# Mutational analysis of a minibinder against a response regulator receiver domain

The starting design is a 94-residue minibinder that lays its first and third helices against a largely helical surface of its target, a response regulator receiver domain-containing protein from Oxalobacteraceae. All structures and effects on binding described here are computational predictions, not measurements.

Target sequence: MSPAHHTRVLIVDDNRDAADLLSELLIINGYTTRTAYDGFMALDAAMSFEPEIVILDLGMPKYSGNEVAPMLRQVKKLENAYIIALTAWGDAESRALTSRTGFDLHLTKSVTMQELLGAVKAGRMRSATL

Starting binder sequence: SPEEAKFARQTKNLELTARFLSDMHEDAASALEKGEVKTEKGKRLHRKLIKMIEEFLAKYEEFKRQGMVNPALLEEILDAYEDILMFFPEVRAN

Here is the predicted structure of the unmutated complex.
Amino acid sequence: MSPAHHTRVLIVDDNRDAADLLSELLIINGYTTRTAYDGFMALDAAMSFEPEIVILDLGMPKYSGNEVAPMLRQVKKLENAYIIALTAWGDAESRALTSRTGFDLHLTKSVTMQELLGAVKAGRMRSATL
Amino acid sequence: SPEEAKFARQTKNLELTARFLSDMHEDAASALEKGEVKTEKGKRLHRKLIKMIEEFLAKYEEFKRQGMVNPALLEEILDAYEDILMFFPEVRAN
């Protein structure tokens, strides 16, 4: 069956409906998922779930995605997770910031479902070679 | 080199890590002060968390005093951070 079988994806977004919908999409595509709706939940979930891929919204209230990503990188067992920013913010300033704060990829929420799945697949491939 | 870049990144992010743990410390101390922790077990867990965070912060201060160049001390600091994150769910549950 799908090579995505058993790949662990953590989805972090304070918009619960958005996080849950993306989770369902990824489950249908063979991924194992966990959701978190704020930065505290994200770190807690990451410690127990040990995600290979993290999809992280930037626009969360304390703590923002640009704060959560470096905090995840500071945990040794999570340092190699593939971290995707998925955000409404697509301007050059936002992209420059995510490139400096521990993200592997920056996507805007306007991306197609196919583009999002392709990005997650690329993260799975990167994780498999580590 | 990759190792030098990793050390620099981890060092740069310690202030954010320390602020995150300081917020956790403040919440735990406030809960004890306000009498929100009802059981003796819960009180012991909160006090232990507070002590663990204070020890992290002391190591971070020593790292800064040494000029932020000691890799062994950085590793101890990051280990302490991970230990705190592993322990915290038990504190929250009580």

On helix 1, binder L16, F20 and M24 cover a mostly nonpolar patch that includes target F40, L43, Y63, P70 and M71. On helix 3, binder Y81 rests against target Q74 and V75, while binder L85 and M86 meet target M47. Salt bridges join binder K6 to target E79 and binder R92 to target D44. Each round mutates the best binder so far, the incumbent, and is judged against it.

1. L16K places a charge on helix 1, where leucine lies against target E67, P70 and M71. If this mutation were made, binding would probably be severely compromised. Lysine retains only the contact with target P70, suggesting that the site needs a nonpolar side chain despite the acidic residue nearby.

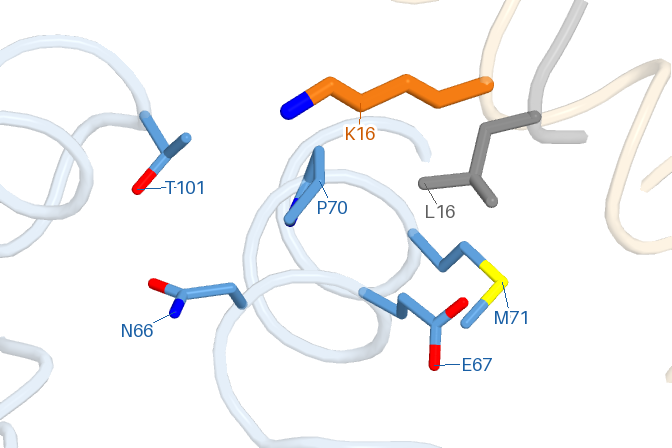
L16K beside target E67, P70 and M71, with the old side chain in gray, the new one in orange and target residues in blue. Dashes in these pictures mark polar contacts in a single prediction; the text goes by what most predictions agree on, which may be fewer bonds.

2. N13S shortens a helix 1 residue that touches target P70 and Q74. The variant is one to drop, as it is predicted to bind far worse. Serine reaches only target Q74, and binder K6, Q10 and L16 lose their respective links to target E79, Q74 and M71. Asparagine may therefore help seat this whole stretch of helix.

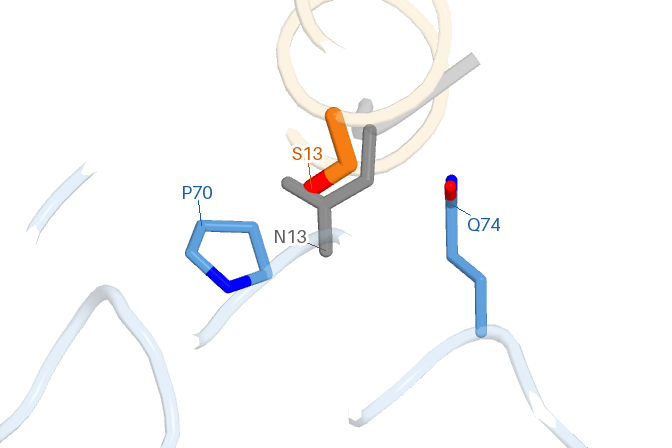
N13S with target P70 and Q74.

3. Y81L replaces the helix 3 tyrosine that rests on target Q74 and V75 and hydrogen-bonds to the backbone of target M71. In a word, predicted binding is worse, and by a wide margin. The variant cannot be placed reliably on the target. Leucine lacks both the flat ring and the hydroxyl, and either loss could be responsible.

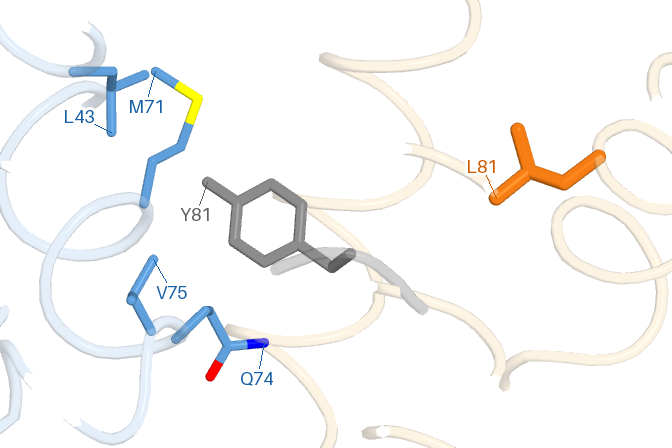
Y81L laid onto the incumbent's pose, with target L43, M71, Q74 and V75.

4. D23K+R92Q alters two polar contacts: the hydrogen bond from helix 1 to target Y63 and the salt bridge from helix 3 to target D44. In this variant, modelled recognition of the target is poorer. The lysine leans on target Y63 without a hydrogen bond, and the glutamine finds no stable partner. The cost cannot be divided between the two mutations.

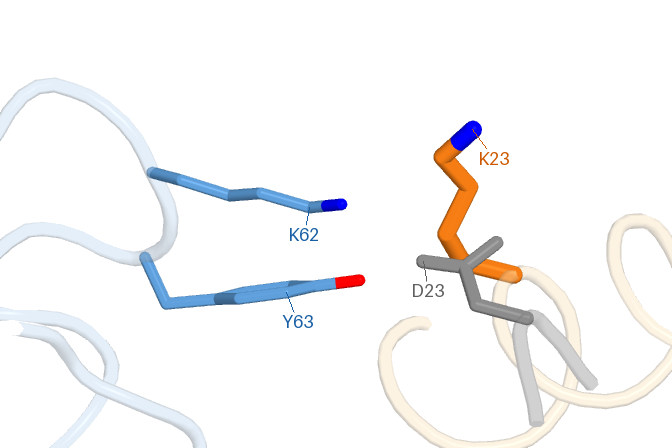
D23K with target K62 and Y63.

5. L85P introduces proline into helix 3, at a leucine that contacts target M47. Computed affinity falls sharply relative to the incumbent, and no dependable binding mode emerges. Proline lacks the amide hydrogen needed for helical hydrogen bonding, so it probably distorts the helix as well as removing a hydrophobic contact.

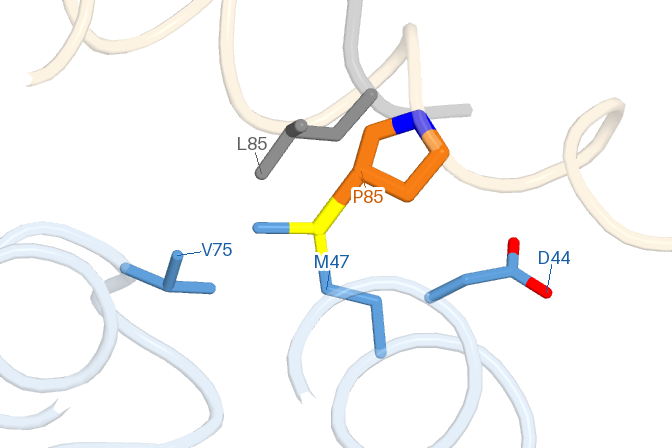
L85P with target D44, M47 and V75.

6. L14Y enlarges a helix 1 residue that only grazes target Q74. The substitution is predicted to reduce affinity greatly. Tyrosine presses against target Q74, but binder Q10 and N13 lose their hold on that residue, and the salt bridge from binder K6 disappears. The ring appears to gain its contact by displacing its neighbours.

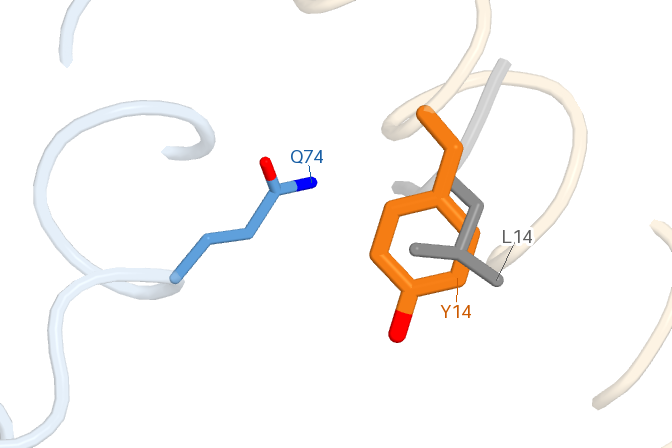
L14Y with target Q74.

7. Y81F+M86E removes the hydroxyl that bonds to the backbone of target M71 and puts an acid in place of the methionine lying on target M47. If both mutations were made, binding would probably be about the same, so the incumbent stands. Phenylalanine still covers target Q74 and V75, while glutamate keeps the contact with target M47 and adds a salt bridge to target K77. Binder N13 slips off target P70. Set beside Y81L, this suggests that the ring matters more than the hydroxyl, although the new bridge could mask a loss.

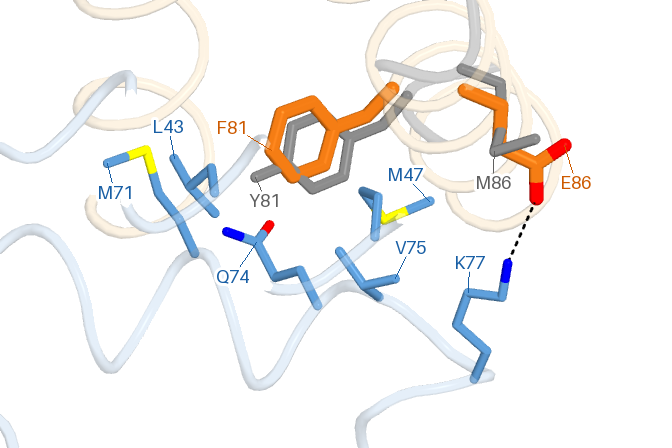
Y81F+M86E with target M47, M71, Q74, V75 and K77.

8. N13E+M86W charges the position next to target P70 and Q74 and adds bulk over target M47. This variant is discarded, with much weaker binding expected. Tryptophan spans target M47 and K77, but glutamate only brushes target Q74. A weakened contact at binder position 13 would agree with N13S, though the tryptophan may also contribute.

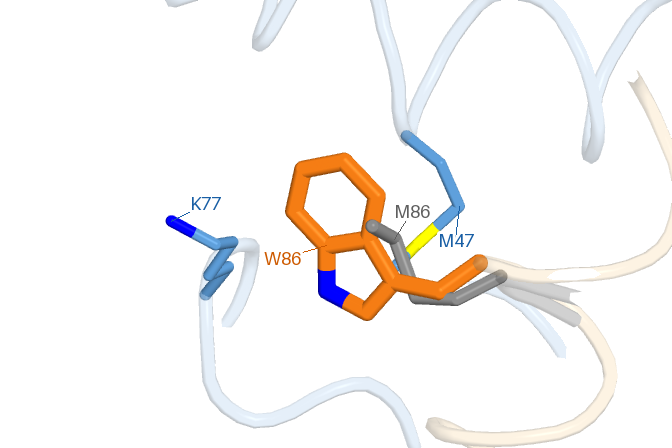
M86W with target M47 and K77.

9. F20L+E82Q changes the helix 1 ring set among target F40, L43, Y63 and M71, together with a helix 3 glutamate touching target V75. Put briefly, the prediction is far worse. Leucine keeps the same partners, and glutamine keeps its own while adding hydrogen bonds to the backbone of target K76 and K77. These contacts do not explain the decline; leucine may fill the site less fully, or the lost charge may matter.

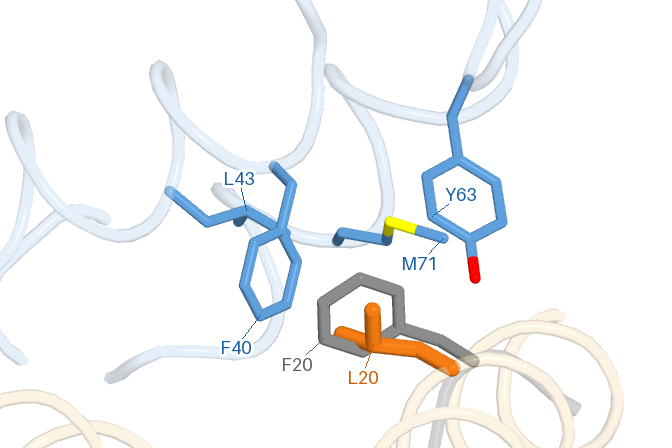
F20L with target F40, L43, Y63 and M71.

10. P89V replaces a helix 3 proline in marginal contact with target D44. Predicted recognition of the target is far better, and the variant becomes the incumbent. Valine only skims target D44, M47 and S48, but binder R92 now lies against its salt-bridge partner, target D44. With so little direct contact, the gain plausibly comes from a more regular end to helix 3.

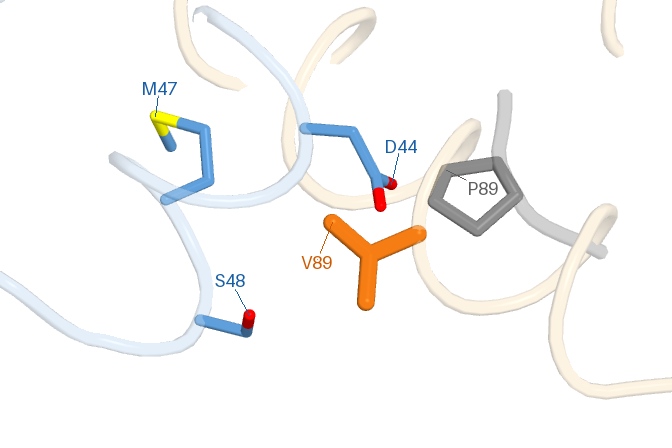
P89V with target D44, M47 and S48.

11. R92K keeps the positive charge at the position that rests on target D44 and forms a salt bridge with it. Computed affinity roughly matches that of the incumbent, which is retained. Lysine scarcely reaches target D44, so the bridge seems dispensable, at least with binder V89 present and the charge preserved.

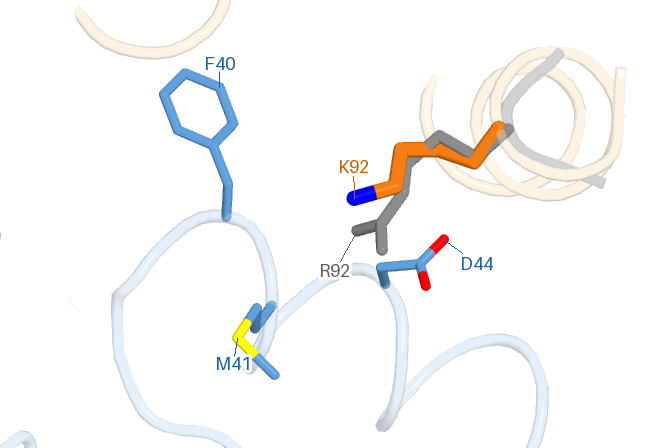
R92K with target F40, M41 and D44.

12. F20Y adds a hydroxyl to the ring surrounded by target F40, L43, Y63 and M71. The substitution is essentially neutral for predicted affinity and is not carried forward. Tyrosine meets the same residues, which suggests that the shared ring does the work and the hydroxyl is simply accommodated.

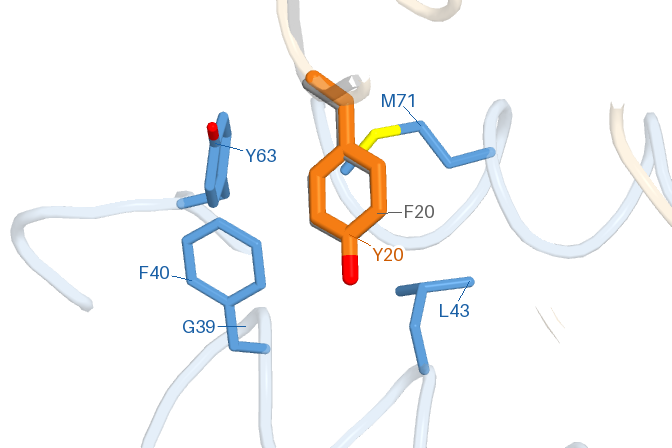
F20Y with target G39, F40, L43, Y63 and M71.

13. D27N+E75Q neutralizes two acids, one on helix 1 at the edge of target F40 and one on helix 3 without a consistent target contact. If these mutations were made, binding would probably improve, and both join P89V in the incumbent. Neither amide gains a partner, but binder F20 now reaches target G39 and binder V89 settles against target S48. Reduced negative charge may ease the fit, although neither mutation can be credited alone.

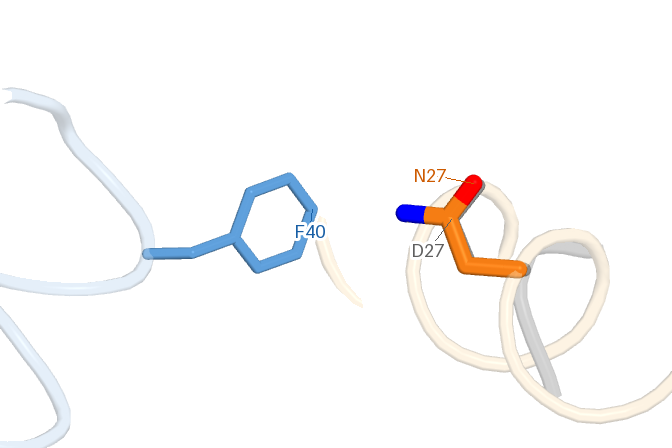
D27N with target F40.

14. F56W enlarges a helix 2 residue that makes no lasting contact with the target. The variant is rejected, as it is expected to bind worse. Tryptophan also stays off the target. Binder T17 gains a hydrogen bond to target Q74 and binder Y81 closes on target M71, while binder K6 loses target E79 and binder Q10 and N13 lose target Q74. The larger ring may shift the binding helices indirectly.

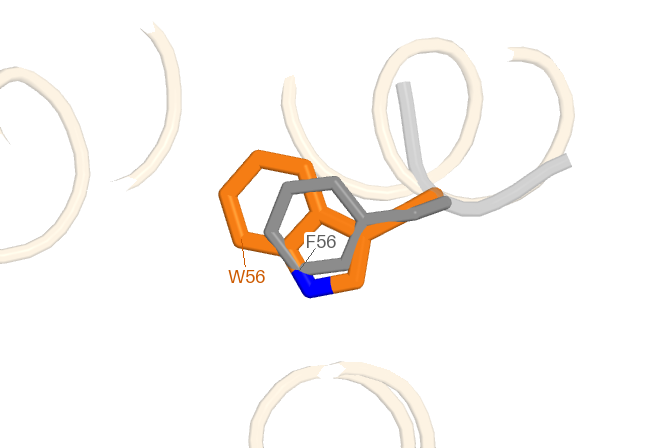
F56W, with no target residue close enough to be drawn.

15. E15P puts proline into helix 1, at a glutamate with no regular partner on the target. In a word, the predicted effect is neutral, and the incumbent remains. Proline likewise does not engage the target. The contacts do not reveal why this helix tolerates a residue that is usually disruptive.

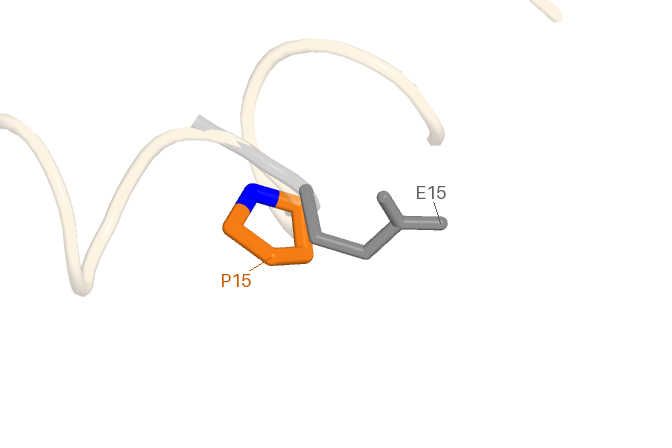
E15P, with no target residue near enough to show.

16. Y81S substitutes a small polar residue for the tyrosine that covers target Q74 and V75 and bonds to the backbone of target M71. Modelled recognition of the target is far poorer, and the mutation is set aside. No reliable bound arrangement is found. Serine's hydroxyl cannot reach as far as tyrosine's, and with the leucine and phenylalanine variants, this result points to a need for the aromatic ring.

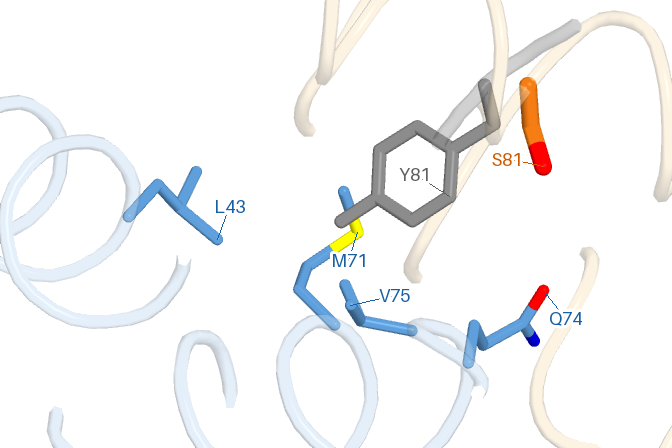
Y81S with target L43, M71, Q74 and V75.

The best design overall is D27N+E75Q+P89V, which has a confidently modelled interface and is predicted to bind far better than the starting design.

Final binder sequence: SPEEAKFARQTKNLELTARFLSDMHENAASALEKGEVKTEKGKRLHRKLIKMIEEFLAKYEEFKRQGMVNPALLQEILDAYEDILMFFVEVRAN

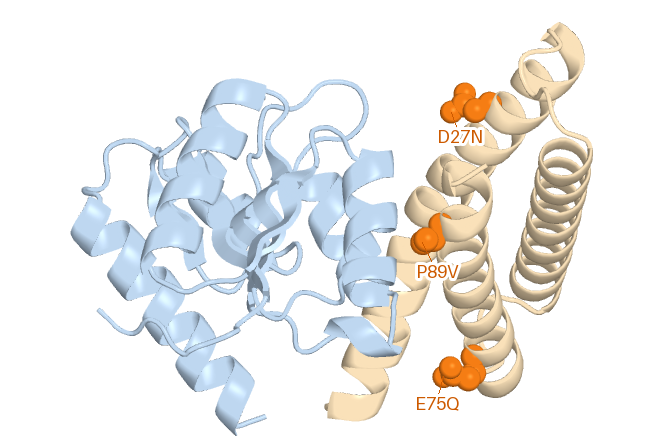
The final complex, with the target in pale blue, the binder in pale orange and the D27N+E75Q+P89V side chains as orange spheres.

Against this target, the predictions favor a hydrophobic face built from two helices. On helix 1, this means nonpolar L16 against target P70 and M71, phenylalanine or tyrosine at binder position 20 among target F40, L43, Y63 and M71, and asparagine at position 13 beside target Q74. On helix 3, it means an aromatic ring at position 81 over target Q74 and V75, leucine at 85 on target M47, and valine rather than proline at 89. Neutral amides at binder positions 27 and 75 are favored as a pair, and position 92 accepts arginine or lysine.

The predictions disfavor lysine at binder position 16, serine at 13, loss of the ring at 81, proline at 85, and joint removal of the polar contacts at 23 and 92. They also disfavor larger rings at 14 and 56, where the new contacts come at the expense of helix 1's existing links to target Q74 and E79.